Target, a DUF4625 domain-containing protein from Chitinophagaceae bacterium: MRYLVIFLCLAISLSACKKKDTAAPVVRVLSPSNDAGFNSGETFTIAVEVSDNELVQGFSFTRINTTNFGLNSNGIFSTEIYNSPERTVGKQIDTIRFNQTLTKSPGASLKYTYSYSFVVKDAAGNKTGESLRIILP
Starting binder, an 84-residue minibinder: QRKKNFKNKKNYKFSKKTLYKIFKALAKFLKDKKIEIIEFKFEKDKDDSYYRVRIKADADKQEFSDLNDKIQELAMEDALEEDP

Backbone model:
């Protein structure tokens, strides 16, 4: 009787201790390369591999463009922020592909830089971020 | 196709927190500068959002670079926070 209770407590404790040191999800940008250049109005594909030892739940990104325009002047600062919807993944591993078309203001001569922050969430609530920078020369 | 829809009622949670943090960073920056707002635009459609501001300010290149770095930092922090 006593040993059975002790063994059951140990088994429960061991199960609880072992249950999950679930690793954070992994996110890897497959393409394009960081600092890849594209022409204004060109459509390109971003491919991101996401994985988790259990389940990838969600994927989203924030895209930021901050540009100091040389139009006529004088330290004109512009920032543009786009937040994507969260996409449900529901797999241990997936490659997410989506198109982007980025456009400079008409007549702009300065390069534009777009910074992506990709966020992957697993079913346990762990999050991992990864970045990608795109240049419009 | 992205359409202007400033009144999309269900989608504020994905962009509202990030937008608020960006506004706070801009407000700190604006507080100490002579600033002309050239453009301010906010569009929201379902679960996505778009925010743009253009300012003319008596800041130097390094000050604008510091602001940009702060905005990117806030965007990454927000993206890594738990969000249902």
């Amino acid at each position: 009787m006593r040993y059975l209770v002790i063994f059951l407590c140990l088994a429960i404790s061991l199960s609880a201790c072992k249950k999950k040191d679930t690793a954070a999800p992994v996110v890897r940008v497959l393409s394009p390369s960081n600092d890849a250049g594209f022409n204004s109005g060109e459509t390109f594909t971003i491919a991101v591999e996401v994985s988790d030892n259990e389940l990838v739940q969600g994927f989203s990104f924030t895209r930021i463009n901050t540009t100091n325009f040389g139009l006529n002047s004088n330290g004109i600062f512009s920032t543009e922020i786009y937040n994507s919807p969260e996409r449900t993944v529901g797999k241990q591993i997936d490659t997410i592909r989506f198109n982007q078309t980025l456009t400079k203001s008409p007549g702009a001569s300065l390069k534009y830089t777009y910074s992506y922050s990709f966020v992957v969430k697993d079913a346990a609530g762990n999050k991992t971020g990864e970045s990608l920078r795109i240049i419009l020369p | 196709q992205r359409k202007k829809n400033f009144k999309n009622k269900k989608n504020y949670k994905f962009s509202k927190k990030t937008l608020y943090k960006i506004f706070k960073a801009l407000a700190k920056f604006l507080k100490d500068k002579k600033i002309e707002i050239i453009e301010f635009k906010f569009e929201k459609d379902k679960d996505d959002s778009y925010y743009r501001v253009r300012i003319k300010a008596d800041a130097d290149k390094q000050e604008f670079s510091d602001l940009n770095d702060k905005i990117q930092e806030l965007a990454m922090e927000d993206a890594l926070e738990e969000d249902p």

The site is mostly a sheet surface on the target. Its strands offer greasy side chains (I64, I76, F77, I81, V119) interleaved with polar ones (T66, S78, N83, S115, S117) and a few charges (E80, K121, K127), while P85 and E86 sit in a loop at one edge. The structures and the effects on binding described here are all computed, and no experiment has tested them. The starting binder has no reliable modelled placement on the target, so its contacts can't be described. It serves as the first parent.

What happens when L80, on the binder's second helix, becomes N? With L80N, predicted affinity falls. Neither parent nor mutant has a dependable modelled placement, so no contacts can explain the drop. What is certain is only that a greasy side chain has given way to a polar one. The parent stays.

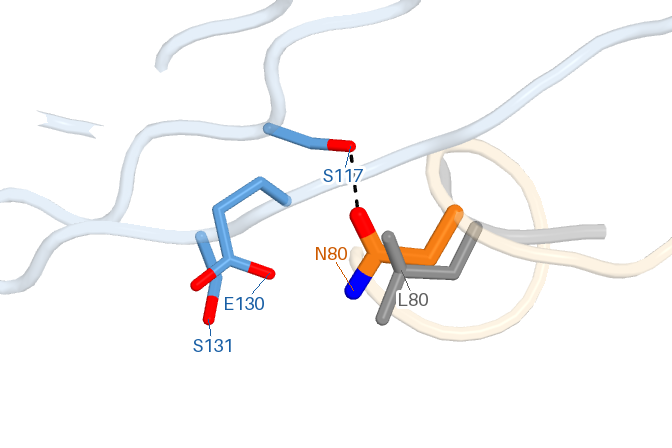
L80N, with the old side chain in gray, the new one in orange and target residues S117, E130 and S131 in blue. Here and below, any dashes link polar atoms that lie close in one sampled model; the discussion ignores those that don't recur across predictions.

Can four edits at once help, with S49D and I55L on the second strand, A57L in the loop after it and M76A on the second helix? Predicted affinity falls for S49D/I55L/A57L/M76A. The model again gives no trustworthy contacts before or after, so the fall can't be assigned to any one edit. The parent is unchanged.

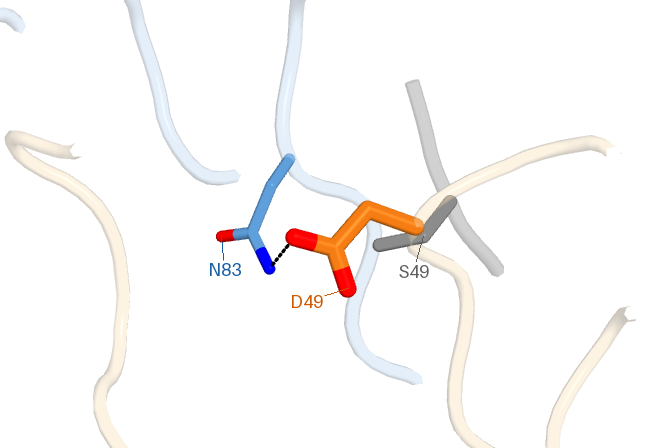
S49D, shown beside target residue N83.

What about I22L on the first helix, Y51H and I55R on the second strand, and L80Y on the second helix? The mutant I22L/Y51H/I55R/L80Y also falls in predicted affinity. Its placement is as uncertain as the parent's, and the contacts offer no reason. The same parent goes forward.

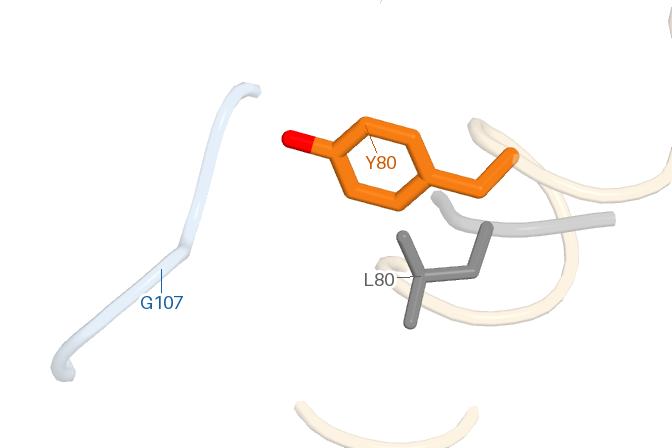
L80Y, shown near target residue G107.

Does N68, on the second helix, do better as H? N68H brings a large rise in predicted affinity. The parent's N68 has no contacts that can be trusted, whereas H68 in the mutant lies against the target's I64 and T66 and hydrogen bonds to T66 and S115. A likely reason is that H is both aromatic and polar, which suits a spot where greasy and polar residues meet. N68H becomes the parent.

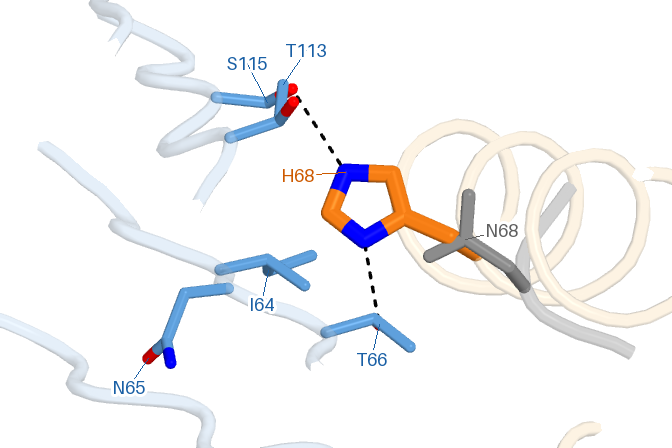
N68H, with target residues I64, N65, T66, T113 and S115.

How does the new parent respond to N8G in a loop, R54N and I55T on the second strand, and F64K on the second helix? Predicted affinity rises for N8G/R54N/I55T/F64K. G8 now grazes the target's P85, E86 and R87. N54 keeps R54's hydrogen bond to S78 but not its packing there. T55 keeps the backbone pairing with F77, then adds side-chain packing and a hydrogen bond to F77's backbone. K64 still covers F77, as F64 did. Elsewhere F6 gains F59, F61 and S84, while D47 and D48 lose P85 and D48 loses its hydrogen bond to Y82. T55 may help because its side chain is polar and can hydrogen bond, which I cannot do, but the edits arrive together and share the credit. This mutant is the next parent.

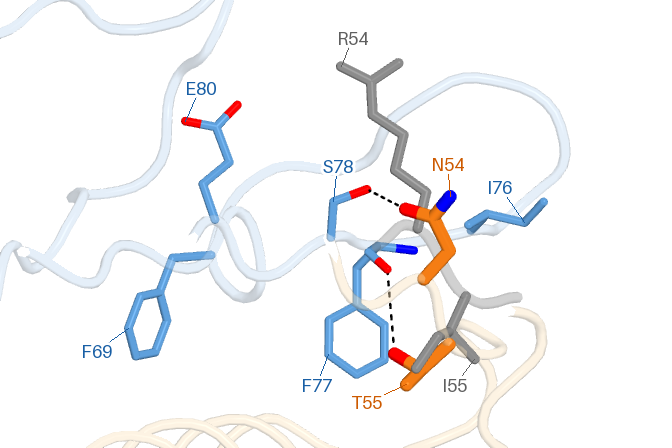
I55T and R54N, with target residues F69, I76, F77, S78 and E80.

Would F6Y in the first loop, with K61H, K64I and S65L on the second helix, improve it further? The mutant F6Y/K61H/K64I/S65L suffers a large fall in predicted affinity. The parent's F6 nestles among the target's F59, F61, S84, P85, R87 and F98, and Y6 holds none of them. I64 still covers F77, H61 brushes L110 and K111, L65 brushes T113, and S49 gains backbone pairing with N83. The extra polar group on Y may sit poorly among those aromatic residues, though the other edits could contribute. The parent holds.

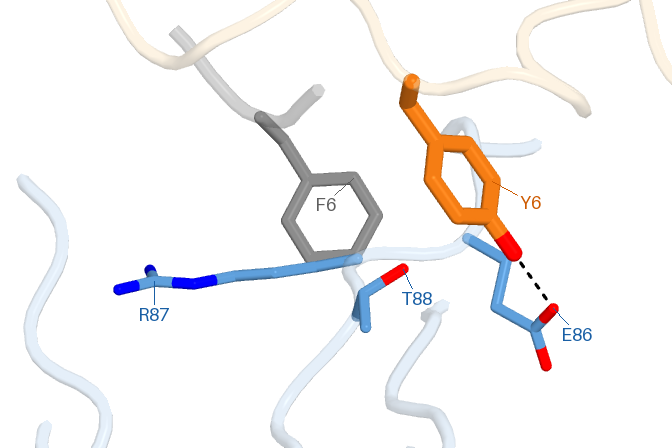
F6Y, with target residues E86, R87 and T88.

And if K61 on the second helix becomes L, with nothing else altered? For K61L, predicted affinity falls. Position 61 has no lasting contact with the target in either version. Around it, K10 gains backbone pairing with E86, D48 a hydrogen bond to Y82 and H68 one to the backbone of T66, while R52 loses its packing on S78. These contacts don't explain the loss. The parent remains.

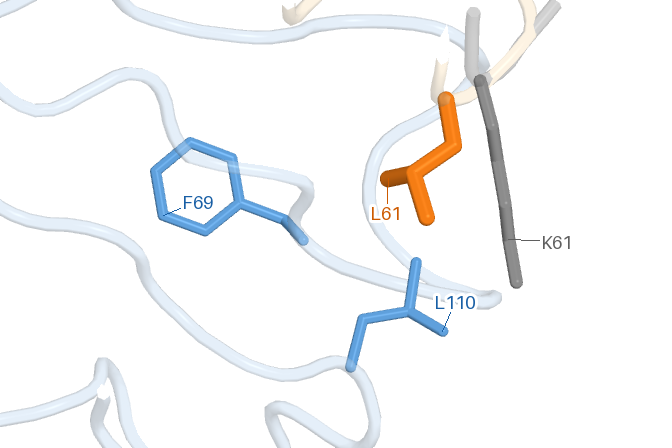
K61L, with target residues F69 and L110.

Can the parent take Y12S in a loop, I38V on the first strand, and I71M and L80W on the second helix? Predicted affinity falls steeply for Y12S/I38V/I71M/L80W, and the modelled placement is no longer reliable. In the parent, Y12 packs against N83 and bonds to it through its own backbone, I38 covers I76, I71 sits over I64, T79 and I81, and L80 rests on V119, K127 and T128. W is much bulkier than L and may not fit at position 80, but the mutant can't single it out. The parent is kept.

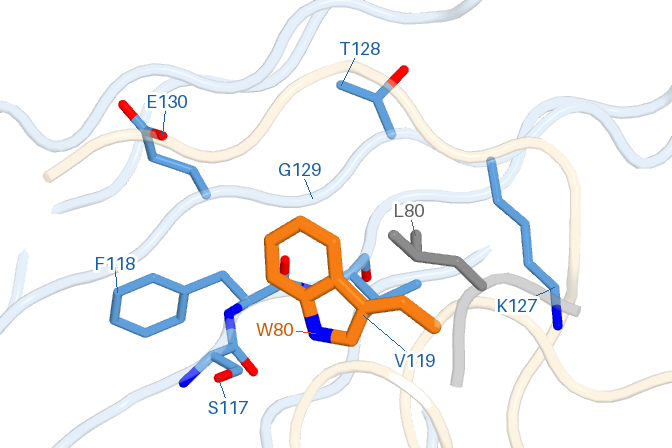
L80W, with target residues S117, V119, K127, T128 and E130 among those drawn.

What do K4A, K7V and K9E in the first loop do alongside D48Y on the second strand? The mutant K4A/K7V/K9E/D48Y drops a long way in predicted affinity and loses its dependable placement. In the parent, K4 and K9 pair through their backbones with N99 and E86, K7 grazes R87, and D48 lies on Y82. One plausible problem is charge, since K9E sets a negative side chain near the target's negative E86. The parent carries on.

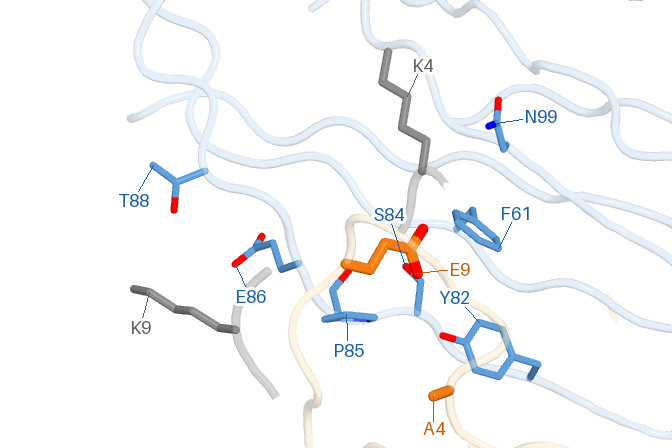
K9E and K4A, with target residues Y82, S84, P85, E86 and N99 among those drawn.

Is there room for F6Y in the first loop, K56M on the second strand, and I71E and L80I on the second helix? Predicted affinity falls heavily with F6Y/K56M/I71E/L80I, and no reliable placement survives. The parent's F6 has its aromatic surroundings, K56 skims G75, I71 covers I64, T79 and I81, and L80 rests on V119, K127 and T128. I71E probably hurts by putting a charge against greasy I64 and I81, though its share can't be separated here. The parent doesn't change.

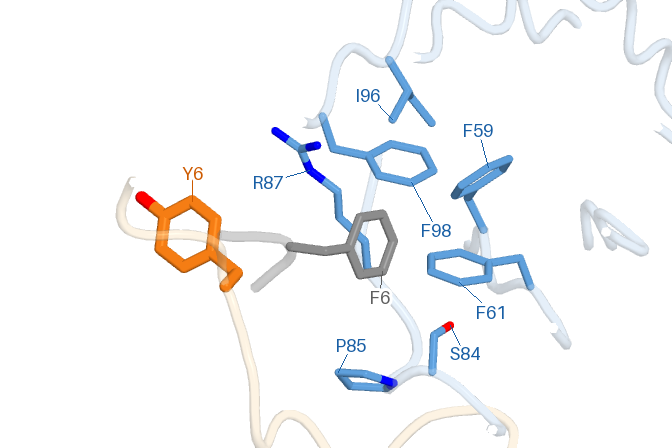
F6Y, with target residues F59, F61, S84, P85, R87 and F98 among those drawn.

What if I71 alone is replaced, this time by K? I71K causes a large fall in predicted affinity, and the placement becomes unreliable. With only one edit, the loss belongs to position 71. I71 lies over the target's I64, T79 and I81 in the parent, and a charged K is likely a poor match for that largely greasy patch. The parent stays in place.

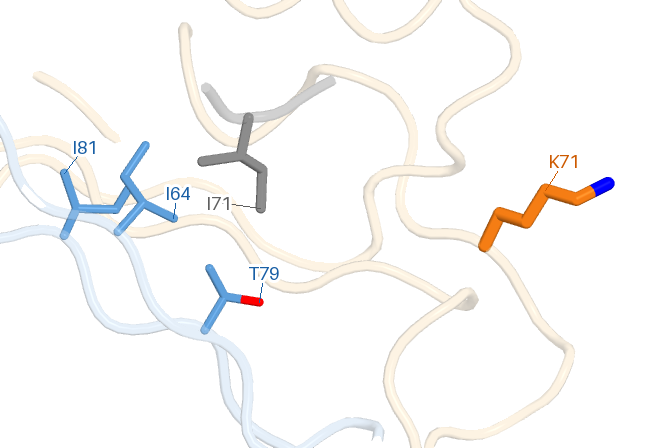
I71K, with target residues I64, T79 and I81.

How about K7I and K9E in the first loop with Y50P and R52Q on the second strand? For K7I/K9E/Y50P/R52Q, predicted affinity falls far below the parent's. Y50 packs against E80 and Y82, but P50 only skims I81 and Y82. R52 forms a salt bridge with E80 and also covers S78, whereas Q52 keeps just a hydrogen bond and packing at E80. I7 loses K7's light touch on R87, and E9 swaps backbone pairing with E86 for a faint contact with P85. Y12 does gain backbone pairing with N83. Uncharged Q cannot replace the salt bridge, which may be part of the cost. The parent is retained.

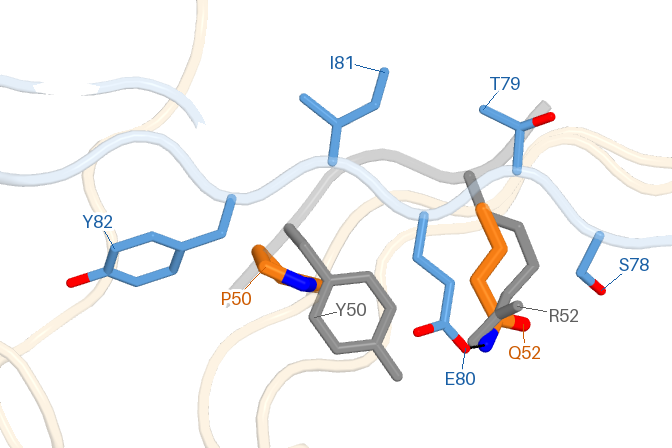
R52Q and Y50P, with target residues S78, T79, E80, I81 and Y82.

Can the first loop absorb Q1G, R2K, Y12S and K13R together? Predicted affinity rises for Q1G/R2K/Y12S/K13R. Positions 1 and 2 stay clear of the target. S12 keeps both the packing on N83 and the hydrogen bond made by its backbone, and R13 now brushes N83. Further along, D48 gains a hydrogen bond to Y82 and packing on S84, and S49 gains backbone pairing with N83, while F6 gives up F59, F61 and S84. The smaller S12 is probably tolerated because a backbone bond doesn't need Y's side chain. Which edit drives the gain is unknown. This mutant becomes the parent.

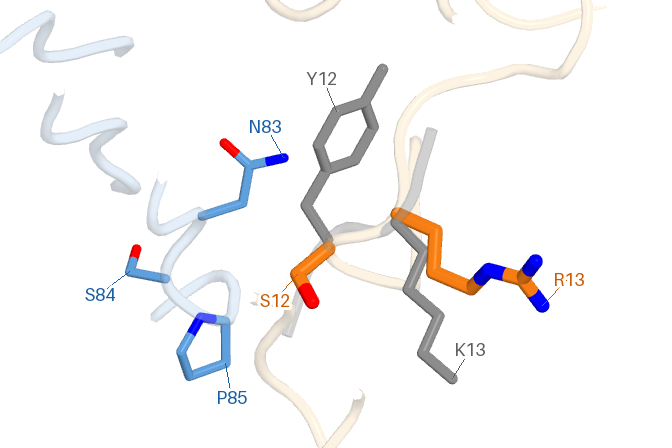
Y12S and K13R, with target residues N83, S84 and P85.

What follows from K3S and D47E in the first half of the chain, D48A at the start of the second strand and D83S near the end? The mutant K3S/D47E/D48A/D83S falls sharply in predicted affinity, and the binder shifts on the target. E47 has a weaker hold on P85 than D47. A48 still covers Y82 but loses the hydrogen bond to it and the packing on S84. S83 keeps a light touch on K127 but not on K121, and position 3 makes no contact either way. F6 regains F59, F61 and S84, yet S12 loses its backbone bond to N83, Y50 its hydrogen bond to E80 and K56 its packing on I76. A's side chain cannot hydrogen bond, which may explain some of the fall. The parent is untouched.

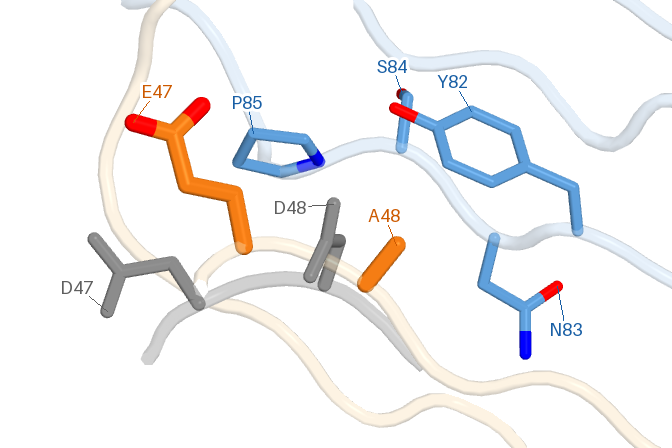
D48A and D47E, with target residues Y82, N83, S84 and P85.

Do K3S and S12E in the first loop work with D48N and Y51G on the second strand? Predicted affinity falls by a wide margin for K3S/S12E/D48N/Y51G. E12 loses N83 entirely, N48 keeps its hold on Y82 but not S84, and G51 keeps backbone pairing with I81 without Y51's packing. R13 gains a hydrogen bond to S60, I71 gains I64 and Q72 gains S115, while K56 loses I76 and A79 loses V119. G has no side chain to cover I81, a probable contributor among several. The parent survives.

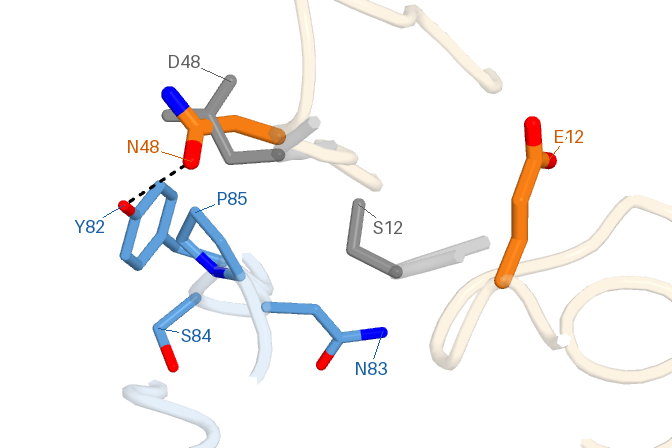
D48N and S12E, with target residues Y82, N83, S84 and P85.

What if K3R in the first loop is joined by Y51P on the second strand and by H68F and D69P on the second helix? K3R/Y51P/H68F/D69P takes predicted affinity far down, with no dependable placement left. The parent's Y51 pairs with and covers I81, and H68 lies against I64, N65 and T66 while hydrogen bonding to T66 and S115. Positions 3 and 69 have no lasting contact. F68 is aromatic but its side chain cannot make those hydrogen bonds, a likely part of the loss. The parent goes on.

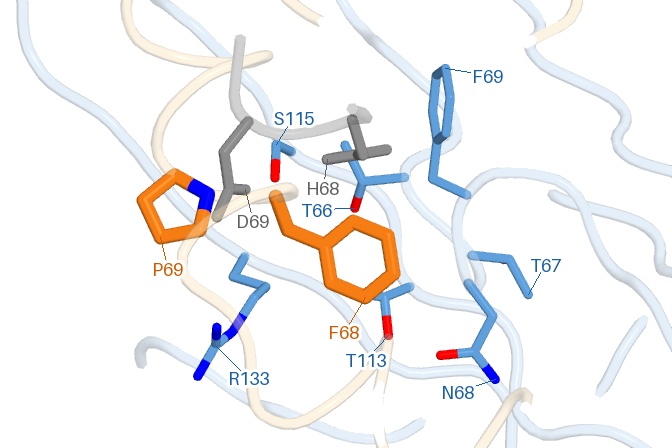
H68F and D69P, with target residues T66, N68, F69, T113 and S115 among those drawn.

Will N5Q in the first loop, A57G after the second strand, and Q72E and A79L on the second helix be accepted? The mutant N5Q/A57G/Q72E/A79L shows a large fall in predicted affinity, and its placement can't be trusted. In the parent, N5 is free of the target, A57 grazes G75 and F77, Q72 packs on I64 and hydrogen bonds to S117, and A79 sits on V119 with its backbone bonded to K127. L is larger than A and may crowd position 79, though nothing isolates that edit. The parent stands.

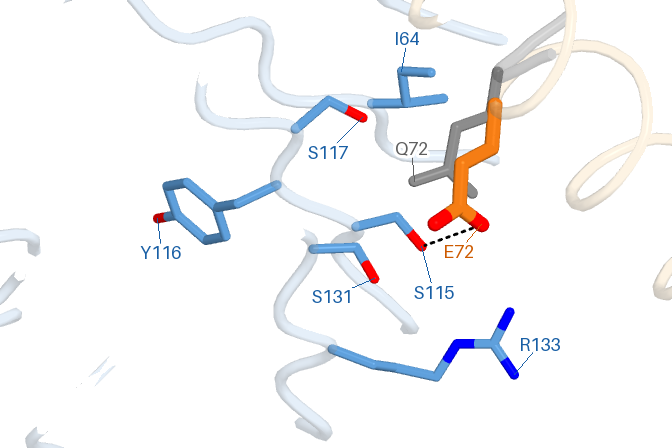
Q72E, with target residues I64, S115, Y116 and S117 among those drawn.

And K2I, F6T and D47E in the first half of the chain, with K64R on the second helix? Predicted affinity falls far for K2I/F6T/D47E/K64R. F6 packs on Q57 in the parent, but T6 has no lasting contact, and E47 loses P85. R64 covers F77 just as K64 does, and position 2 is idle throughout. I71 picks up I64, while D48 drops S84. T is smaller than F and not aromatic, which may be why position 6 lets go. The parent is kept once more.

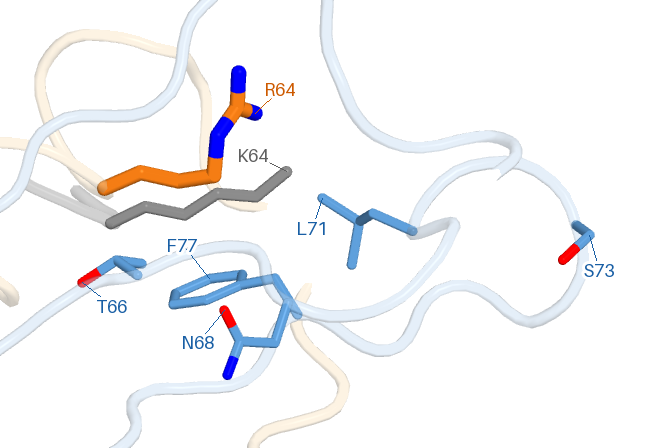
K64R, with target residues T66, N68, L71, S73 and F77.

The best design overall is therefore the mutant that added Q1G/R2K/Y12S/K13R to N68H and N8G/R54N/I55T/F64K, and its predicted affinity is far above the start's.

Final binder: GKKKNFKGKKNSRFSKKTLYKIFKALAKFLKDKKIEIIEFKFEKDKDDSYYRVNTKADADKQEKSDLHDKIQELAMEDALEEDP

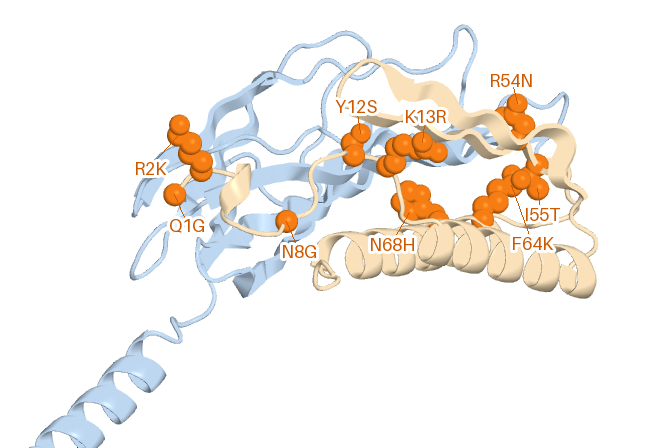
The whole final complex, with the target in pale blue, the binder in pale orange and the side chains that differ from the start as orange spheres.

What does this target want from a binder? The predictions favor a strand and a helix working together. On the second strand, S49, Y51, V53 and T55 pair through their backbones with the target's N83, I81, T79 and F77. Side chains there should suit their neighbors: a polar, hydrogen-bonding one at 48 for Y82, a large one at 51 to cover I81, a positive one at 52 near E80, and T at 55 by F77. P at 50 or 51 appears only in mutants that fall.

On the second helix, position 71 needs a greasy side chain over T79 and I81, the best-supported lesson, since K alone is costly there. Position 68 favors H, which is both aromatic and polar. L80 is best left alone: N, Y, W and I all accompany falls, though only N was tried by itself, before any reliable placement existed. Q72 and the small A79 also look worth keeping, on weaker evidence. Position 64 is more forgiving about contact, since F, K, I and R all cover F77.

In the first loop, S is acceptable at 12 in the best design, while E there loses N83. F6 looks useful but its partners vary, so its role is less certain. The predictions advise against a negative side chain at 9 near E86, and against lengthening D47 to E by P85, though both were tried only in company. K61L is a reminder that an edit can lower predicted affinity without any contact to explain it.